# Shaping a minibinder for a bacterial adenosyltransferase

The target, bacterial cob(I)yrinic acid a,c-diamide adenosyltransferase: MESLGLLHLYYGDGKGKTTAAMGLALRALGSGKRVVIVQFLKGGQSGEIPLLERLGATVYRGKAGQKFVFQMNEAEKAATRALQNKNLAAALAQPCDLLVLDEAGSAWELDMVDKALLQQAVLHRPAGQECVLTAHAAPGWMLDAADYLTEMCCRRHPYQKGIAARKGVEY

The starting design, a 79-residue minibinder: GLSEEEEEEKLLKEIEEEMEKEQKKRGENSSELYREMIKWLRVFRPSPKFLRVILKGVKGKNQKEVIEAIALWDKHYSN

This is the structural model for those sequences.
Amino acid sequence: MESLGLLHLYYGDGKGKTTAAMGLALRALGSGKRVVIVQFLKGGQSGEIPLLERLGATVYRGKAGQKFVFQMNEAEKAATRALQNKNLAAALAQPCDLLVLDEAGSAWELDMVDKALLQQAVLHRPAGQECVLTAHAAPGWMLDAADYLTEMCCRRHPYQKGIAARKGVEY
Amino acid sequence: GLSEEEEEEKLLKEIEEEMEKEQKKRGENSSELYREMIKWLRVFRPSPKFLRVILKGVKGKNQKEVIEAIALWDKHYSN
């Protein structure tokens, strides 16, 4: 029996990229699959993460402090890179049927992850491992490699009407 | 009219030009922040509607307002 592990990329400026990836994680968990999730450059509270962990997902996430990368000095960038690389390495040491690499494109483009390690993890993943990447802008090799390539385009957004981010929707 | 991608690029270029003008006026201490912000904006590529908000803040010479606008956008899209 052939084991098939395909690559998904959800990218673009529209809402839904991380939500779709977490929906796949939920589906995989519901089928008894092992799920590992890395969220690059994310450390804030989000309501779905504790539930995914309770259901059996292994989640690596966090960043050093609350600053955007553009606000960081070189020491802060180095600490942030070290955390992203530690999380990725830990995730790759675990067997899993679905690997979710949330914001992988952003981590790549901002040089906040070991690029060789990330690219190797995706392109030379174990046979049968499904992999989901999310990005805003994605590097060409991700676009070229994806088997499921889905762009999320923002056509309308409530922030134009002054509606703030809401618990249970954005986080 | 312009495609969304073409409009995004036009707005990003305008933001860069306005930031360069402000960097020359304020001196070297603010130039690193604006350069890193442009890099960040090109990676995250907010929609044209949001980029117009950023551009208005840059033209108004209010760096804190620009950072607050980015934080507001990020809260809507990153969590």
């Amino acid at each position: 029996m052939e084991s098939l592990g395909l690559l998904h990329l959800y990218y673009g400026d529209g809402k839904g990229k991380t939500t779709a990836a977490m929906g796949l994680a939920l589906r995989a968990l519901g089928s008894g699959k092992r799920v590992v999730i890395v969220q690059f450059l994310k450390g804030g509270q989000s309501g779905e993460i504790p539930l995914l962990e309770r259901l059996g997902a292994t989640v690596y996430r966090g960043k050093a402090g609350q600053k955007f990368v553009f606000q960081m000095n070189e020491a802060e960038k180095a600490a942030t890179r070290a955390l992203q690389n530690k999380n990725l390495a830990a995730a790759l040491a675990q067997p899993c049927d679905l690997l979710v690499l949330d914001e992988a494109g952003s981590a790549w483009e901002l040089d906040m992850v070991d690029k060789a390690l990330l690219q190797q993890a995706v392109l030379h993943r174990p046979a049968g491992q499904e992999c989901v990447l999310t990005a805003h802008a994605a590097p060409g090799w991700m676009l070229d490699a994806a088997d499921y390539l889905t762009e999320m385009c923002c056509r309308r957004h409530p922030y134009q009407k002054g509606i703030a981010a809401r618990k249970g929707v954005e986080y | 009219g312009l495609s969304e991608e073409e409009e995004e690029e036009k707005l990003l270029k305008e933001i860069e030009e306005e930031m360069e003008k402000e960097q020359k006026k304020r001196g070297e201490n603010s130039s690193e922040l604006y350069r890193e912000m442009i890099k960040w904006l090109r990676v995250f590529r907010p929609s044209p509607k949001f980029l117009r908000v950023i551009l208005k803040g840059v033209k108004g010479k209010n760096q804190k307002e620009v950072i607050e606008a980015i934080a507001l956008w990020d809260k809507h899209y990153s969590n």

The site includes the target's aromatic pair F68 and F70, a partly polar patch around S106, L110, H136 and A137, and a stretch from H157 to A165. Binder helices 2 and 4 make most of the starting contacts. Every effect on binding described here, like every structure, comes from computation rather than experiment.

Each candidate mutates the best design so far and is compared with it. Residues belong to the binder unless marked as the target's.

## Around the target's H136 and H157

Problem: What do F44Q in helix 2 and Y77F in helix 4 do?

Solution: The candidate is predicted to bind better, and both mutations are kept. F44 lay against target S106, L110 and H136; Q44 hydrogen-bonds to that serine and histidine, which may suit an amide better than a ring. F77 keeps the tyrosine's contact with target H157 and adds target C154 and Y159. Either mutation could be responsible.

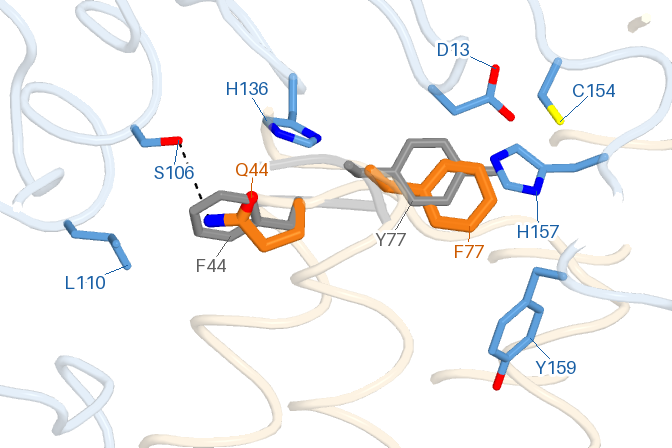
Y77F and F44Q near target S106, H136 and H157, with old side chains gray, new ones orange and target residues blue. In every panel, a dashed line is a polar contact in that particular model; the text goes by what most predictions agree on, which may be fewer bonds.

Problem: How do E36I, R45Q and F77P fare together?

Solution: They rank far lower, with no reliable placement on the target. E36 and R45 had formed salt bridges with target K77 and E151, respectively. Removing those charges may hurt, as may replacing a well-packed ring with helix-disrupting proline.

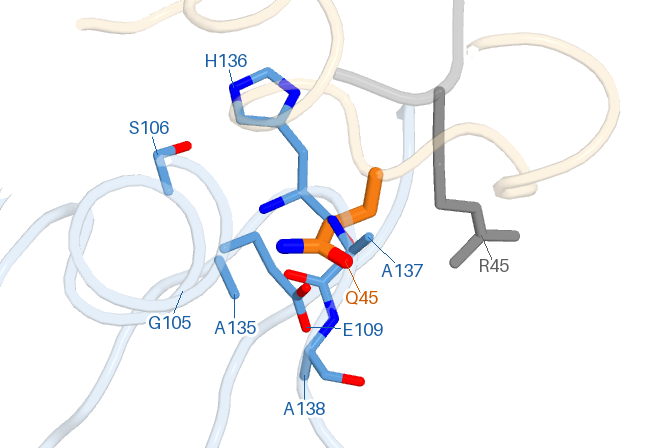
R45Q overlaid on the earlier design's pose, near target H136 and A137.

Problem: What follows from M37I, Q44Y and H76W?

Solution: The predicted effect is negative. I37 still touches target F70, but Y44 loses glutamine's side-chain hydrogen bonds, and W76 loses histidine's bonds to the backbone of target I163 and A165. Larger rings seem poor substitutes for these polar links.

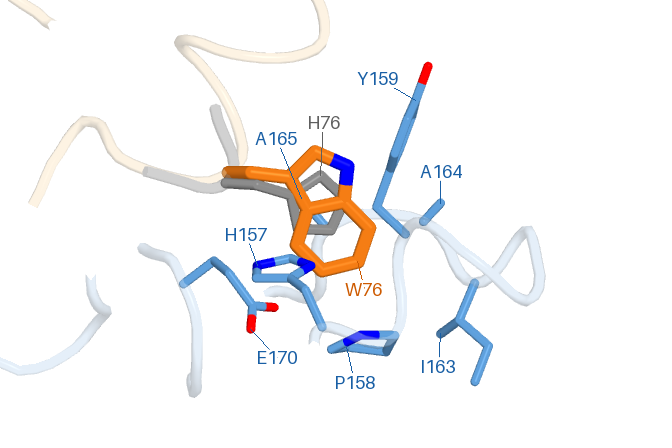
H76W beside target H157, Y159, I163 and A165.

## From the target's D13 to its L110

Problem: How does a candidate with E4Y, L33M and F50L compare?

Solution: It ranks higher and becomes the best design so far. In helix 1, E4 held a negative charge near target D13; Y4 instead rests against target D13 and C154, plausibly relieving repulsion. M33 and L50 retain contacts with target F70 and Y159, respectively, and may also contribute.

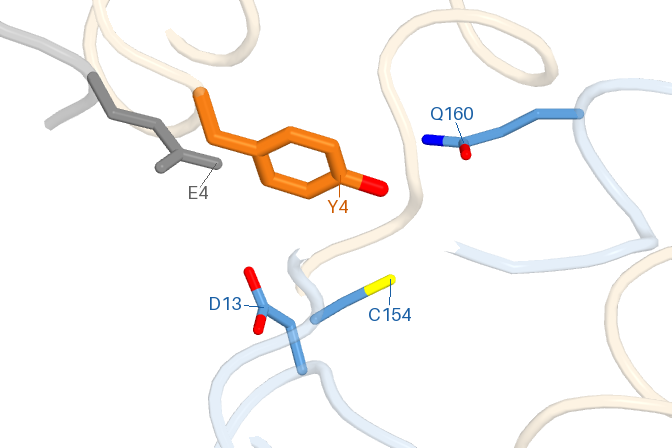
E4Y beside target D13 and C154.

Problem: What is the effect of K39A, V43D and S47L?

Solution: This candidate is less likely to bind, by the model. D43 gains a hydrogen bond to target S106 but puts an acid beside target E109 and L110, probably a poorer setting for it than for valine. Position 39 stays peripheral, while loop position 47 shifts from target Y159 to target C154 and Q160.

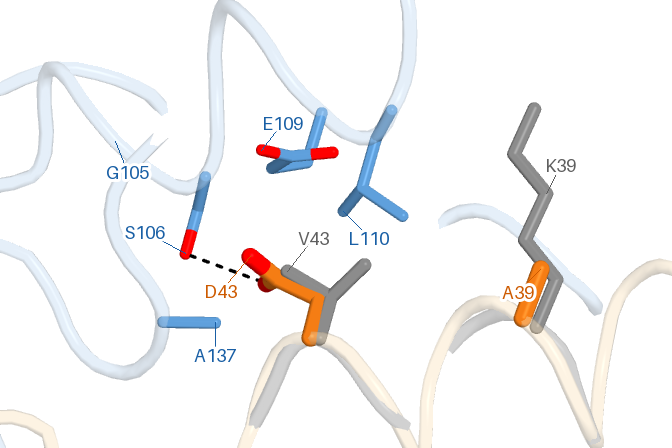
V43D and K39A near target S106, E109 and L110.

## The target's aromatic pair and the binder's tail

Problem: Where do K39R, I70E and N79M leave the design?

Solution: It scores far below the best design so far, and its docking is uncertain. K39 and N79 only grazed the target, whereas I70 in helix 4 nestled against target F68 and F70. A charge facing those rings is the likeliest cause.

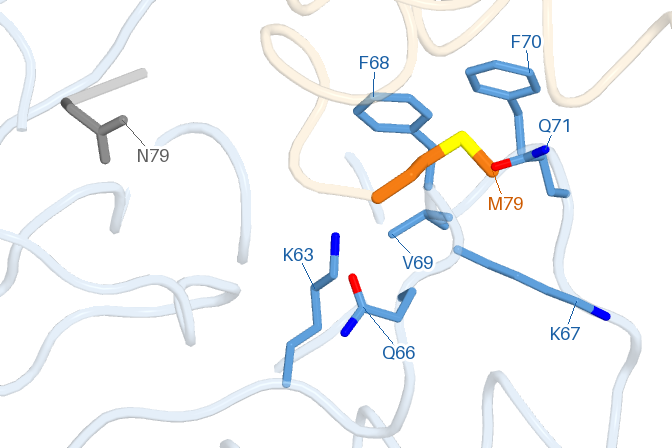
N79M overlaid on the earlier design's pose, with target F68, V69 and F70 drawn.

Problem: What happens with W40I, I70V and L72Q?

Solution: Predicted binding is far worse. Unlike tryptophan, I40 fails to reach target F68, and nearby V43 loses contacts with target S106, L110 and A137. V70 still meets both target rings, and position 72 remains marginal, so suspicion falls mainly on losing the large indole.

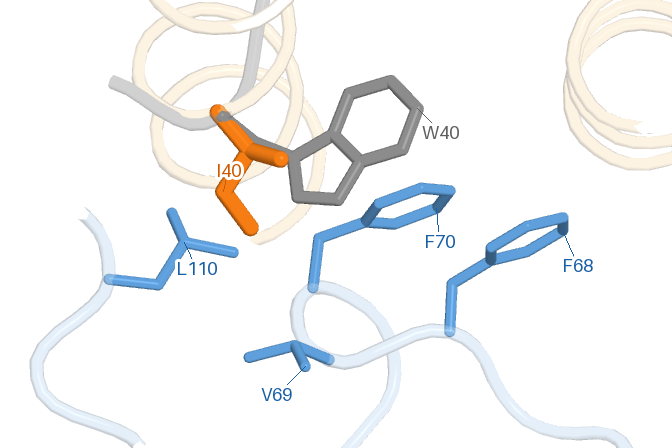
W40I facing target F68, F70 and L110.

Problem: How do L50Y, L72F and N79I perform?

Solution: The candidate ranks lower. Y50 keeps the contact with target Y159, F72 settles more closely against target Y159 and A164, and I79 gains backbone hydrogen bonds to target G16, K17 and T18. Contacts lost by R45, K49 and I67 may offset these gains, but the explanation is unclear.

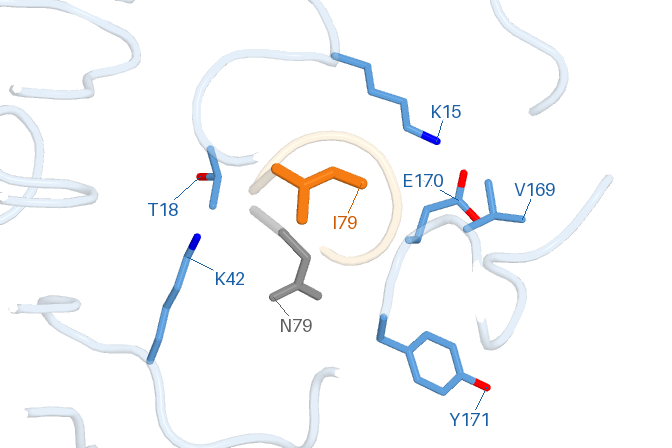
N79I near target K15, T18 and E170.

Problem: What comes of R42G and K75G?

Solution: The design is predicted to bind worse. Position 42 only brushes target A137 either way, while G75 gives up lysine's close contact with target A165. Glycine's flexibility may also destabilize helices 2 and 4.

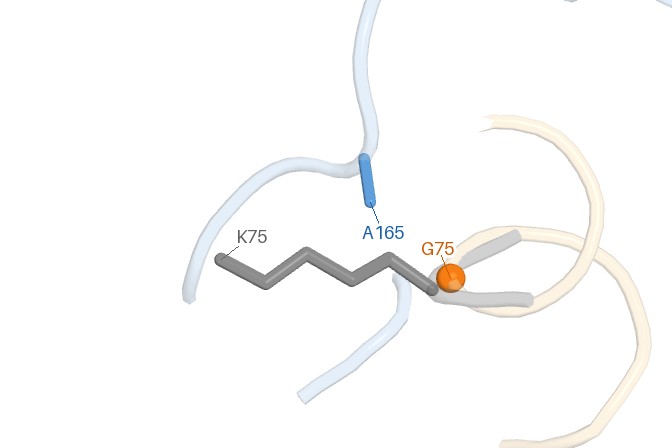
K75G beside target A165.

## Along the binder's helices 2 and 3

Problem: How do the neighboring mutations K39Y and W40V fare?

Solution: The predicted effect is strongly negative, and no dependable complex emerges. K39 hardly touched the target, but W40 spanned target F68, F70 and L110. As with W40I, a smaller branched side chain probably cannot cover that hydrophobic surface.

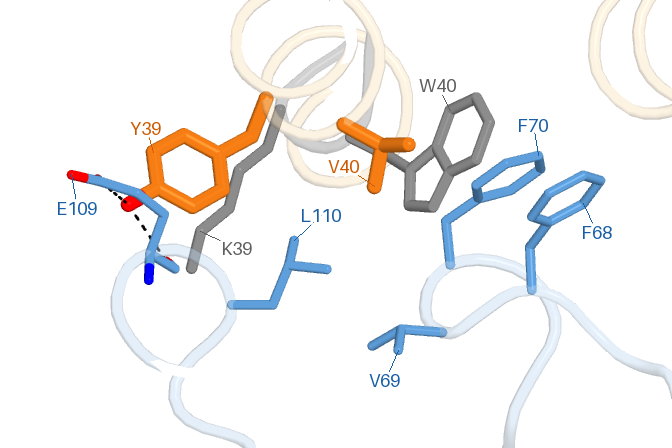
W40V and K39Y with target F68, F70, E109 and L110.

Problem: What do V43K and I67S do?

Solution: By the model, binding becomes far less likely, with no trustworthy arrangement to inspect. V43 had fitted against target S106, E109 and L110, and I67 against target F70 and Q71. A long charged chain and a small polar one may both spoil nonpolar packing.

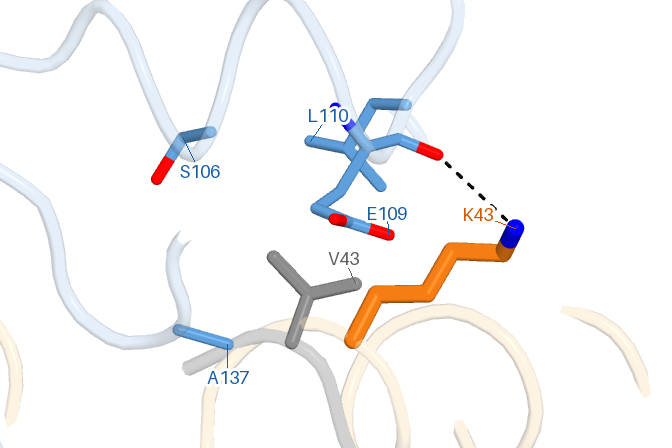
V43K with target S106, E109 and L110.

Problem: Where does a candidate with E36D and L50Q rank?

Solution: It ranks higher, and both mutations carry forward. Q50 in helix 3 stays against target Y159 and adds a hydrogen bond to the backbone of target D13, a plausible benefit leucine cannot offer. D36 still touches target F70. The gain comes despite losing the salt bridge to target K77 and V43's backbone bond with target A137.

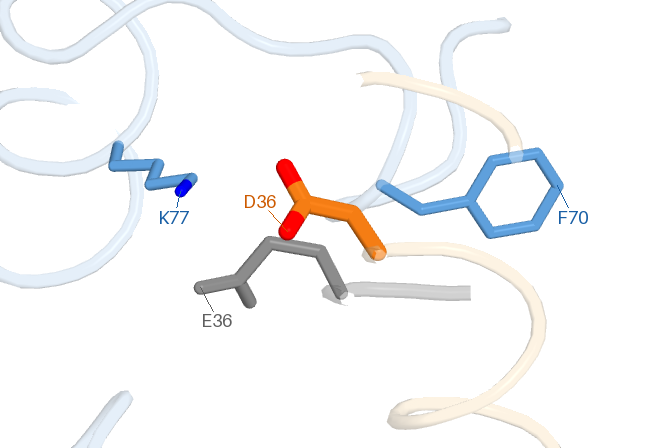
E36D near target F70 and K77.

Problem: What follows from S47T and Q50R?

Solution: The candidate scores far below the best design so far. T47 loosens serine's contact with target D13. R50 keeps the bond to that residue's backbone but leaves target Y159, and Q44 loses its bond to target S106. These losses may outweigh the contacts that D36 and V43 regain.

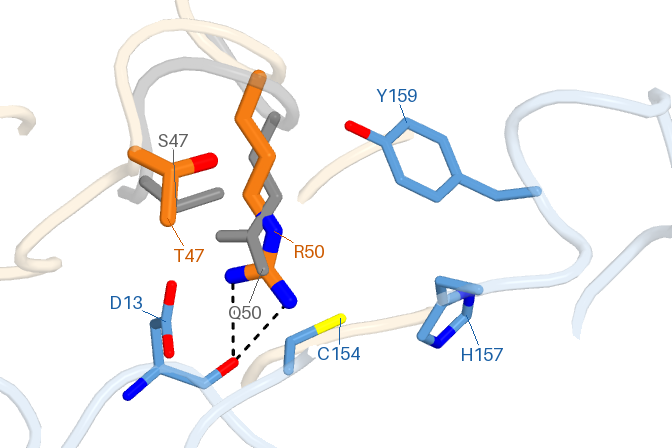
Q50R and S47T near target D13, C154 and Y159.

## The target's loops around A137 and A165

Problem: How do the loop mutations R45H and N79K compare?

Solution: They are predicted to weaken binding. H45 touches target A137 as arginine did, while K79 replaces glancing contacts with hydrogen bonds to target K17, T18 and S46. The contacts do not explain the decline.

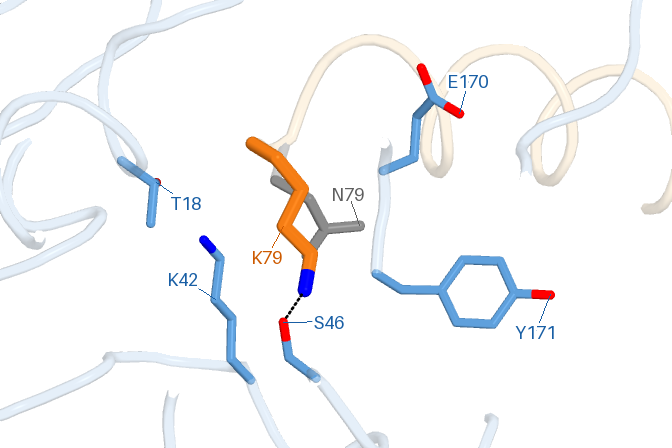
N79K near target T18, K42 and S46.

Problem: What is the effect of M33L and L72E?

Solution: The predicted effect is positive, and both are kept. L33 meets target F70 and Q71 just as methionine did. E72 preserves leucine's packing against target Y159 and A164 and adds a hydrogen bond to the backbone of target A165, which may account for the gain.

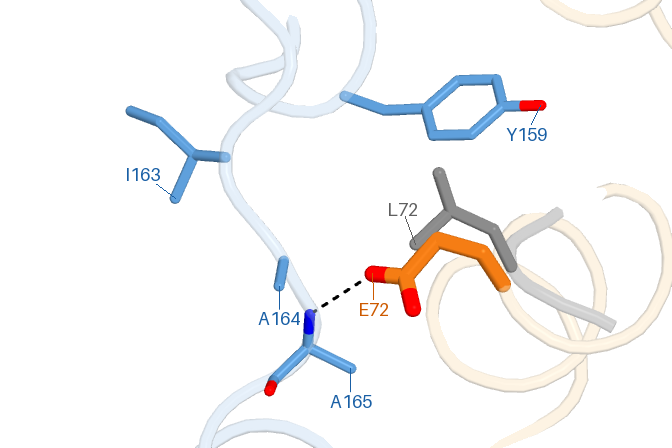
L72E beside target Y159, A164 and A165.

Problem: What happens with Q44L and I67T?

Solution: The candidate ranks far lower and cannot be placed with confidence. Leucine cannot make glutamine's hydrogen bonds to target S106 and H136, and threonine offers target F70 less nonpolar surface than isoleucine. Either loss could matter.

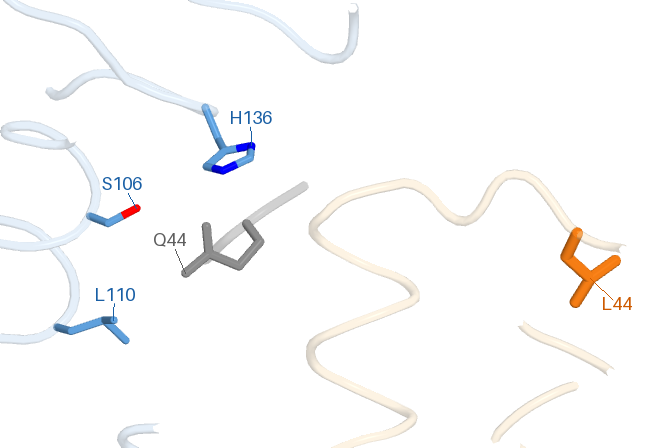
Q44L overlaid on the earlier design's pose, near target S106, L110 and H136.

## The whole interface

The best design overall ranks far above the start and has a confidently predicted interface. It carries E4Y, E36D, F44Q, F50Q, L72E and Y77F, with position 33 back to leucine.

Its sequence: GLSYEEEEEKLLKEIEEEMEKEQKKRGENSSELYRDMIKWLRVQRPSPKQLRVILKGVKGKNQKEVIEAIAEWDKHFSN

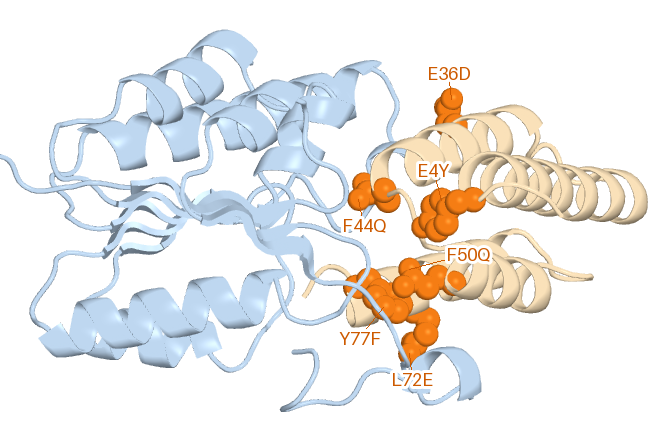
The final complex, with the target pale blue, the binder pale orange and side chains that differ from the start as orange spheres.

Because mutations came in groups, preferences at single positions are inferences. The predictions favor hydrophobic cover for target F68, F70 and L110: a large aromatic at binder position 40, valine at 43, and isoleucine at 67 and 70. They also favor F77 against target H157 and Y159, and an uncharged residue at position 4.

Elsewhere they favor well-placed hydrogen bonds, from Q44 to target S106 and H136, and from Q50, E72 and H76 to the target's backbone while those three lean on target Y159. They argue against charges at 43 or 70, smaller residues at 40 or 67, hydrophobic replacements at 44, bulkier side chains at 50 or 76, and glycine or proline in the contacting helices.